# Substitutions in a nanobody directed at the RelE toxin

The starting design was a 115-residue nanobody modelled against RelE from Bacteroidota, the mRNA-cleaving toxin of the RelBE toxin-antitoxin system. None of these binders was made or assayed, so every structure and binding effect is a prediction.

Target sequence: MSFEIFTIPPFDKQLKALSKMYSSIKRDYDELLTELETDPLIGVAIGNQCRKLRMKISSKNKGKSGGGRVIAYVAISKNSVYLLAIYDKSEKETVSEKEISALLKFIED

Starting nanobody: QVQLQESGGGLVQPGGSLRLSCAASGSITSINDMGWYRQPPGKQREWVATILRNGVTLYADSVKGRFAISRDNAKNTVYLQMNDLKPEDTAVYYCNARKGISESWGQGTQVTVSS

Backbone model:
């Protein structure tokens, strides 16, 4: 069975910001969603049931800049993935534990 | 699965406007994104515009400033307002809805921009 993928408002705002910077963002995001549906455990575990994933930014200048990063919360028991943050690695190295805790408050009431 | 039905296509002169509608068979408030794609004659289907659950809109470069996507949750309908239409906008326009990896597509509506 495939996993259901959700987003939270902060993620959506970041996605829009990236889409204004890079013309390929919608295509790159769709590819990531496809990968996550089939394997929600891609990327590196970073605690609190969260993982840090890579996302290609196809229209970004070539070289070693590393593309995008996505922070995801994986609720295995609910077959659900929540996308918490998305950012250009050249702008931001990672997301702090404090930031992740704040983002997790958007999941479920 | 939500079912989608497009309407509002037709023939219009260059510089004209059309408004496409996409009616969904159920609530769209929990759908991650909805949007429009188009297939010009003899070309591959290409993305046009997307509206996310919280109302954030994304546009392909070729339509920015001319097209506007919007949503009416009470009517479970997404709209594409197309202004300043050009011959290259001629295509079959398809509505799309995505919840996770699940996708639903309409059957398409023809838009023809011609003198």
């Amino acid at each position: 069975m495939s996993f259901e993928i959700f987003t939270i408002p902060p993620f959506d705002k970041q996605l829009k910001a990236l889409s204004k910077m890079y013309s390929s963002i919608k295509r790159d995001y769709d590819e990531l969603l496809t990968e996550l549906e089939t394997d929600p455990l891609i990327g590196v575990a970073i605690g609190n049931q969260c993982r840090k994933l890579r996302m290609k930014i196809s229209s970004k200048n070539k070289g070693k800049s590393g593309g995008g990063r996505v922070i995801a919360y994986v609720a295995i028991s609910k077959n659900s993935v929540y996308l918490l943050a998305i950012y250009d690695k050249s702008e931001k190295e990672t997301v702090s534990e404090k930031e992740i805790s704040a983002l997790l408050k958007f999941i479920e009431d | 699965q939500v079912q989608l039905q497009e309407s509002g296509g037709g023939l219009v002169q260059p510089g004209g406007s059309l408004r496409l509608s996409c009616a969904a068979s159920g609530s769209i408030t929990s759908i991650n994104d909805m949007g429009w794609y188009r297939q010009p004659p003899g070309k591959q289907r290409e993305w046009v515009a997307t509206i996310l659950r919280n109302g954030v809109t994304l546009y392909a470069d070729s339509v920015k400033g001319r097209f506007a996507i919007s949503r009416d949750n009470a009517k479970n309908t997404v709209y594409l307002q197309m202004n300043d239409l050009k011959p290259e906008d001629t295509a079959v326009y398809y509505c799309n809805a995505r919840k996770g990896i699940s996708e639903s597509w309409g059957q398409g509506t023809q838009v023809t921009v011609s003198s």

Numbering runs sequentially along each chain, without an antibody scheme. In the nanobody's CDR2 loop, Leu52 and Asn54 rested against target Asp12, while Val56, Thr57 and Leu58 gathered around target Lys16. Framework Tyr37 hydrogen-bonded to target Lys26, which also lay against the binder's Trp47 and Thr50. Asn32 in CDR1 hydrogen-bonded to the backbone of target Ile5, and Ile101 in CDR3 met target Glu37.

## Trial 1: Asn54Glu and Ser102Ile

Glutamate in place of Asn54, with isoleucine in place of Ser102, badly underperformed the start in silico. No reliable pose emerged. Ser102 had no steady partner, but Asn54 had touched target Asp12, whose negative charge might repel a glutamate.

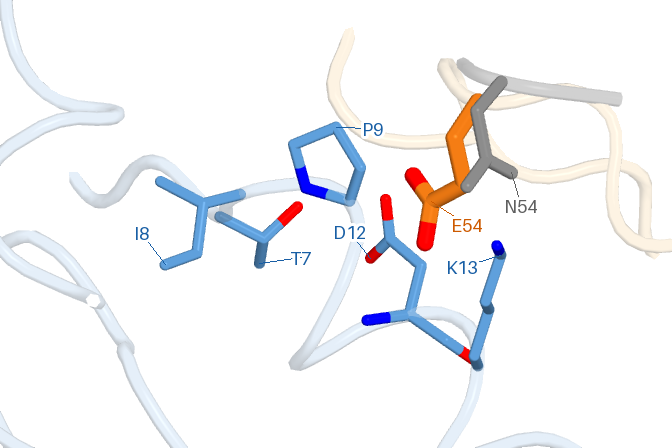
Glu54 overlaid on the earlier pose near target Pro9 and Asp12, with the old side chain gray, the new one orange and target residues blue. Dashes in these pictures mark polar contacts in a single prediction; the text follows the consensus of the predictions, so the two can differ.

## Trial 2: Thr50Trp and Thr57Trp

Tryptophan in place of both Thr50 and Thr57 was strongly disfavored by the calculation. The threonines had contacted target Lys26 and Lys16, respectively. Two bulky rings may have crowded these sites, although the placement was too uncertain to tell.

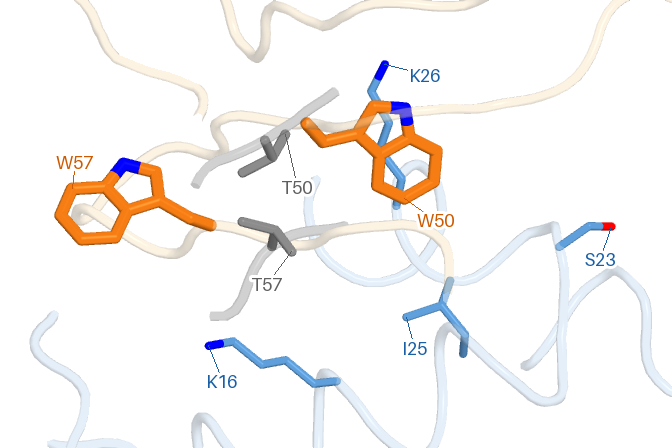
Trp50 and Trp57 with target Lys16 and Lys26.

## Trial 3: Ile101Ala and Ser102Arg

Alanine in place of Ile101 and arginine in place of Ser102 were expected to reduce affinity sharply. No dependable pose was found. Alanine perhaps offered too little surface where isoleucine had met target Glu37.

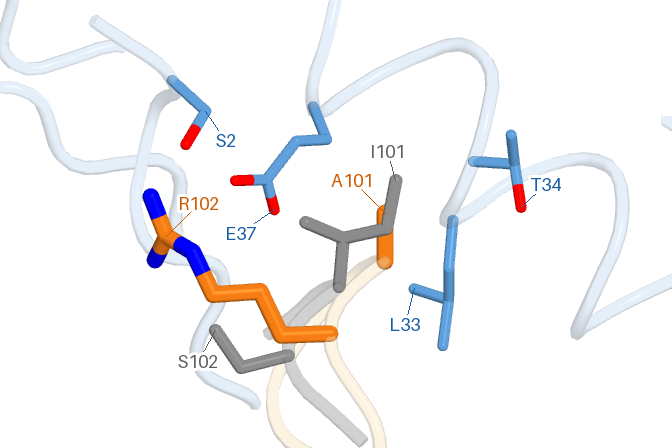
Ala101 and Arg102 on the earlier pose, with target Ser2, Leu33 and Glu37.

## Trial 4: Thr50Ser and Gly100Phe

The calculation heavily disfavored serine in place of Thr50 with phenylalanine in place of Gly100. The binding mode became uncertain. Serine removed a methyl group near target Lys26, while phenylalanine added a ring where glycine had only grazed target Ile5.

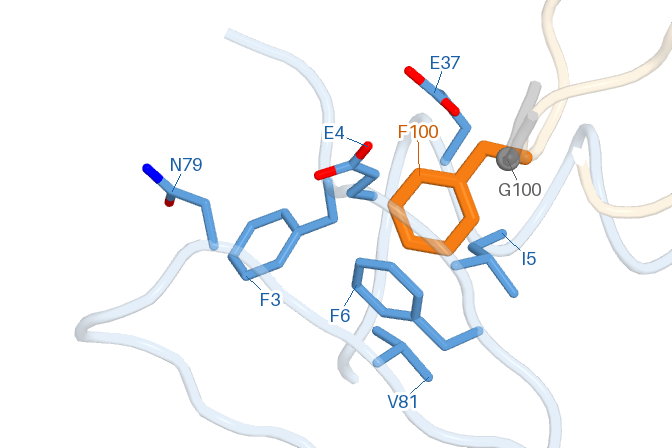
Phe100 on the earlier pose, beside target Phe3, Glu4 and Ile5.

## Trial 5: Leu52Lys and Arg53Gln

With lysine in place of Leu52 and glutamine in place of Arg53, the design underperformed by far in silico and had no convincing pose. Arg53 had lacked a stable contact. Lysine might seem suited to target Asp12, but leucine's nonpolar packing there may have mattered more.

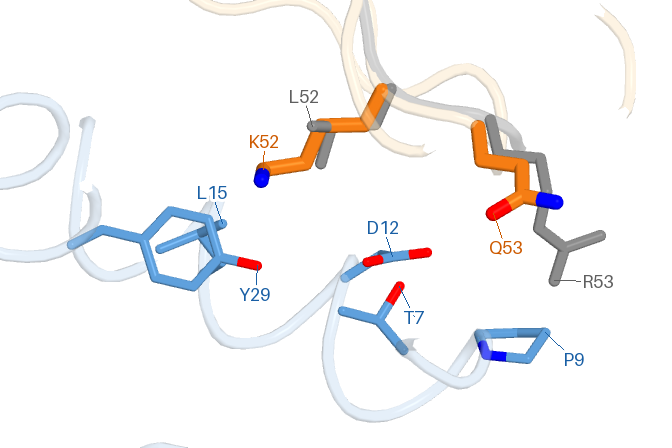
Lys52 and Gln53 on the earlier pose, with target Asp12, Leu15 and Tyr29.

## Trial 6: Lys99Thr and Gly100Lys

A large drop in affinity was expected from threonine in place of Lys99 and lysine in place of Gly100. The original residues had only brushed target Glu4 and Ile5. Without a trustworthy new pose, the contacts did not explain the result.

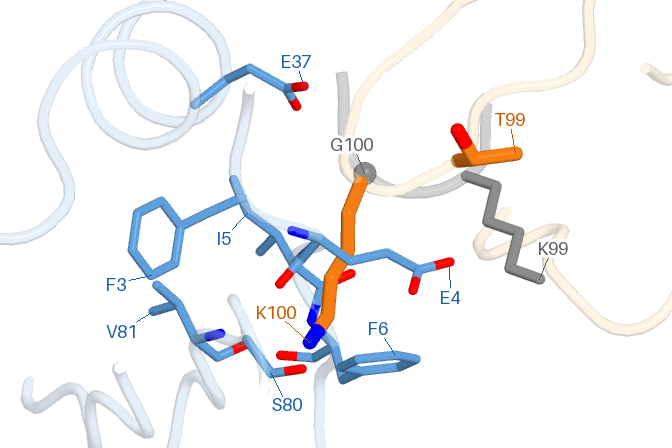
Thr99 and Lys100 on the earlier pose, along target Phe3 to Phe6.

## Trial 7: Leu58Lys and Arg98Ser

Lysine in place of Leu58, with serine in place of Arg98, was strongly disfavored by the calculation, and its position was unresolved. Leu58 had lain against target Lys16, where another positive charge could be unwelcome. Serine also removed a positive charge that had skimmed target Asp30.

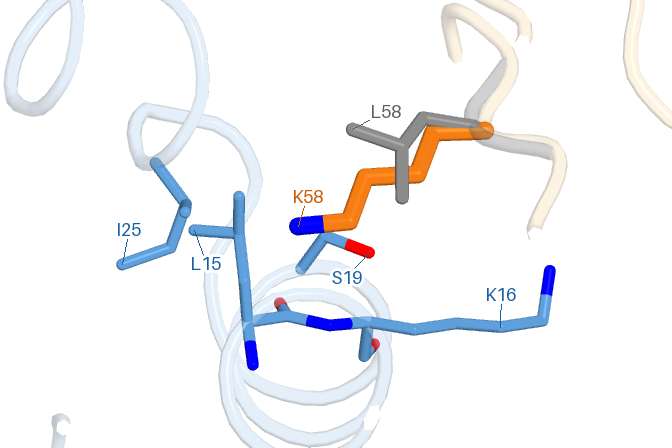
Lys58 on the earlier pose, near target Leu15 and Lys16.

## Trial 8: Leu52Phe and Val56Ala

Phenylalanine in place of Leu52 and alanine in place of Val56 underperformed severely in silico. The pair enlarged the side chain at target Asp12 and shortened the one at target Lys16. Lost packing was a possible cause, but no firm pose confirmed it.

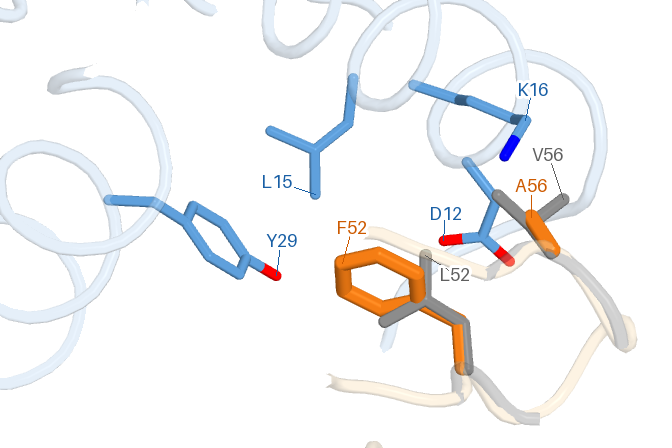
Phe52 and Ala56 on the earlier pose, with target Asp12, Leu15 and Lys16.

## Trial 9: Thr57Arg and Ser102Phe

Arginine in place of Thr57, with phenylalanine in place of Ser102, was expected to reduce affinity, though less drastically. The pose remained doubtful. Threonine had hydrogen-bonded to target Lys16 through backbone and side chain, and arginine may have brought repulsion instead.

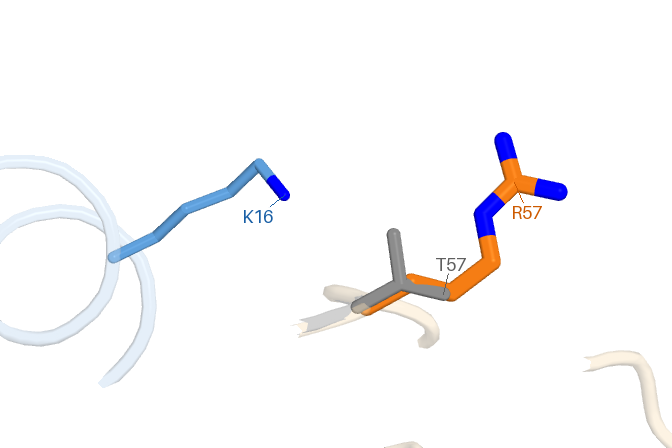
Arg57 with target Lys16.

## Trial 10: Leu52Pro and Gly100Phe

The calculation strongly disfavored proline in place of Leu52 with phenylalanine in place of Gly100, finding no secure placement. Proline could have distorted CDR2 beside target Asp12, or the ring could have crowded target Ile5.

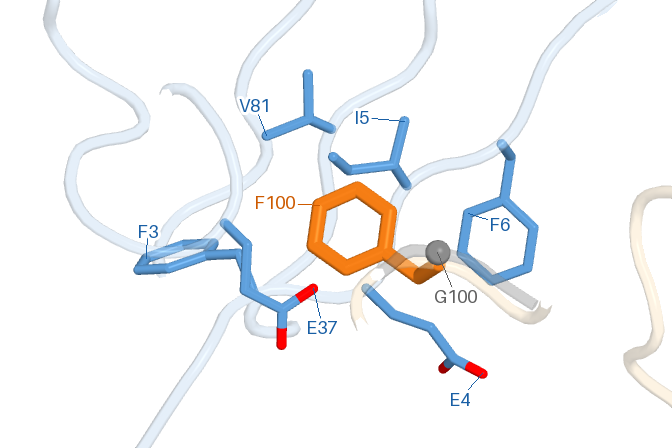
Phe100 on the earlier pose, with target Phe3, Ile5 and Glu37.

## Trial 11: Thr50Gln and Leu58Glu

Glutamine in place of Thr50 and glutamate in place of Leu58 greatly underperformed in silico, leaving the start as the best design so far. The old residues had packed against target Lys26 and Lys16. Glutamate could in principle pair with lysine, but no credible pose showed this.

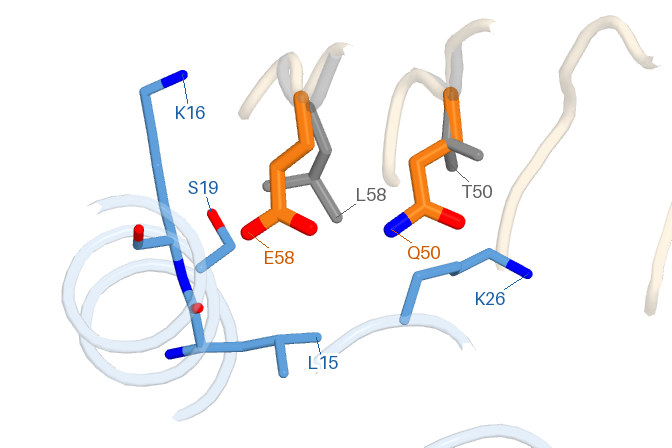
Gln50 and Glu58 on the earlier pose, with target Lys16 and Lys26.

## Trial 12: Asn54Ser and Ile101Leu

Serine in place of Asn54 and leucine in place of Ile101 were expected to enhance affinity greatly, and both were kept. Serine retained the contact with target Asp12 and added a hydrogen bond, a natural role for a hydroxyl beside a carboxylate. Leucine, like isoleucine, rested against target Glu37. The pose also shifted, so the gain could not be assigned to either substitution.

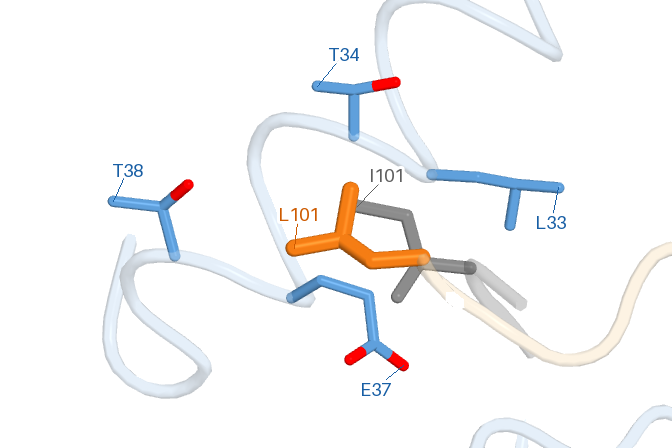
Leu101 with target Leu33 and Glu37.

## Trial 13: Leu52Phe and Val56Ile

Phenylalanine in place of Leu52, with isoleucine in place of Val56, outperformed the best design so far in silico and was carried forward. Phenylalanine reached target Leu15 as well as Asp12. Isoleucine added target Lys13 to valine's contacts with Asp12 and Lys16. Broader nonpolar packing probably helped.

The binder's Asn32 traded its hydrogen bond to target Ile5 for bonds to Thr7 and packing against Phe6, while binder Thr50 left target Lys26. Phe52 had fared poorly alongside Ala56 in trial 8, suggesting that its value depended on the surrounding residues.

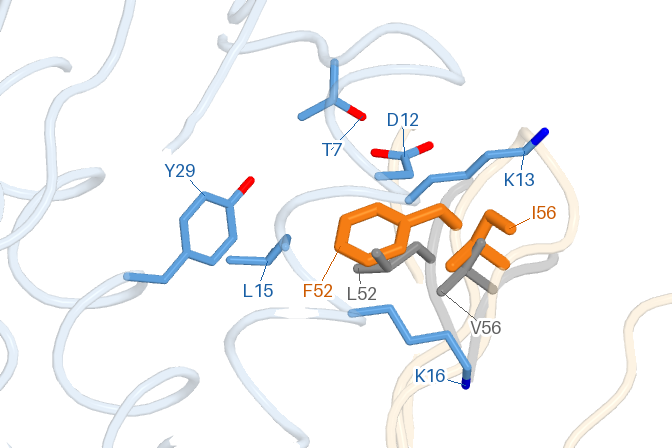
Phe52 and Ile56 with target Asp12, Lys13, Leu15 and Lys16.

## Trial 14: Gly100Ser and Ser102Arg

The calculation favored serine in place of Gly100 with arginine in place of Ser102, making this the best design so far. Glycine had made only glancing contacts, whereas serine settled against target Ser2. Arg102 hydrogen-bonded to Ser2 through its backbone, so its charge was not evidently responsible. Elsewhere, binder Asn32 and Arg98 gained packing against target Ile5, and binder Tyr37 gained a hydrogen bond to target Asp30.

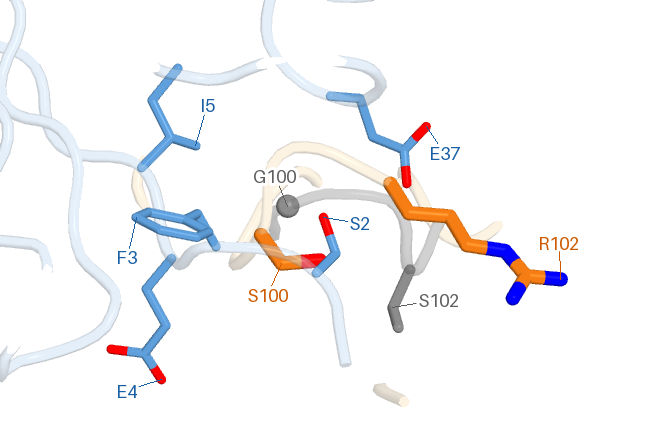
Ser100 and Arg102 with target Ser2 through Ile5.

## Trial 15: Ser54Thr and Leu101Val

Threonine in place of Ser54 and valine in place of Leu101 were expected to reduce affinity substantially, and were dropped. Threonine preserved serine's contacts with target Pro9 and Asp12. Valine still touched target Phe3, Ile5, Leu33 and Glu37, but lost leucine's reach to Leu36 and its backbone bond to Ser2. Binder Asn32 and Arg98 also lost their packing on target Ile5, and Ser100 its packing on target Ser2. The shorter valine was therefore the likelier cause.

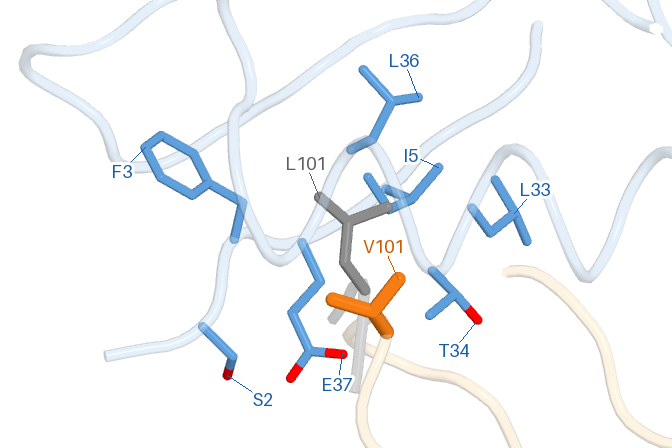
Val101 with target Ile5, Leu33, Leu36 and Glu37.

## Trial 16: Lys99Arg and Ser100Trp

Arginine in place of Lys99 and tryptophan in place of Ser100 fell far short of the best design so far in silico. Lys99 had shared a backbone hydrogen bond with target Ile5, but arginine merely grazed target Glu4. Tryptophan exchanged serine's contact with target Ser2 for Phe3, Glu4 and Ile5. Meanwhile, binder Leu101 lost its bond to target Ser2, and Asn32 and Arg98 their packing on target Ile5. The ring may have pushed CDR3 off this strand.

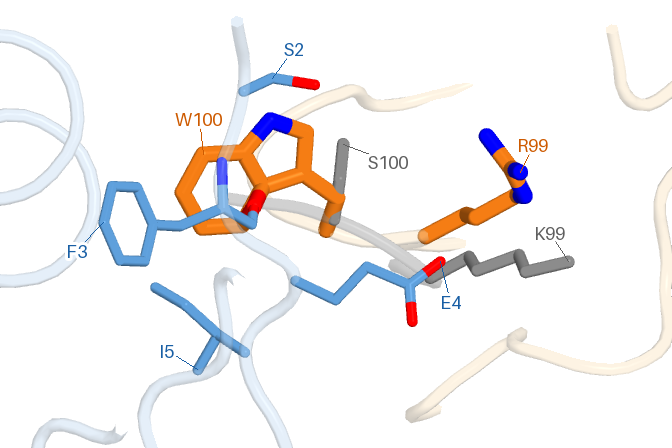
Arg99 and Trp100 with target Ser2 through Ile5.

## The best design and what RelE asks of a binder

The design from trial 14 was best overall, with a confidently modelled interface and an expected affinity far above the start's. It carried Phe52, Ser54, Ile56, Ser100, Leu101 and Arg102.

Final nanobody: QVQLQESGGGLVQPGGSLRLSCAASGSITSINDMGWYRQPPGKQREWVATIFRSGITLYADSVKGRFAISRDNAKNTVYLQMNDLKPEDTAVYYCNARKSLRESWGQGTQVTVSS

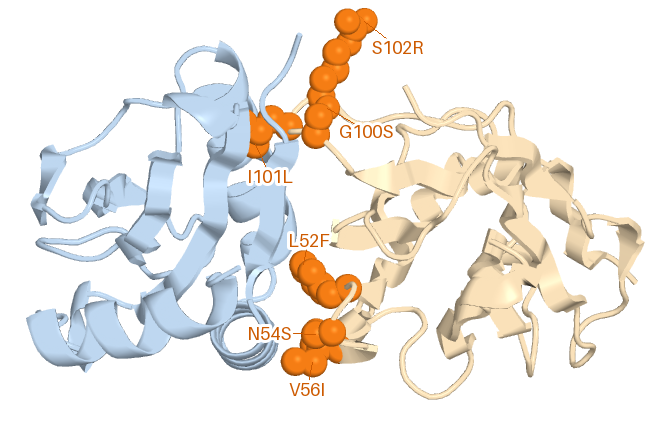
The final complex, with the target pale blue, the binder pale orange and side chains differing from the start as orange spheres.

In CDR2, the predictions favored a small hydroxyl at 54 for target Asp12, and sizeable nonpolar side chains at 52, 56 and 58 to cover the helix from target Asp12 to Lys16. In CDR3, they favored leucine at 101, reaching target Ile5, Leu33 and Leu36, and a small residue at 100. Backbone hydrogen bonds from binder positions 99, 101 and 102 held the target's N-terminal segment.

The favored design also retained Asn32 against target Ile5 to Thr7, Tyr37 and Trp47 at target Lys26, and Thr57 at target Lys16. Binder Arg98 formed a salt bridge with target Asp30, despite the like charge of target Lys26 nearby.

The predictions disfavored designs with bulk at 100, shorter side chains at 56 or 101, proline at 52, or charge at 52, 54, 57 or 58. Because every substitution came with a partner, these preferences remained inferences from pairs.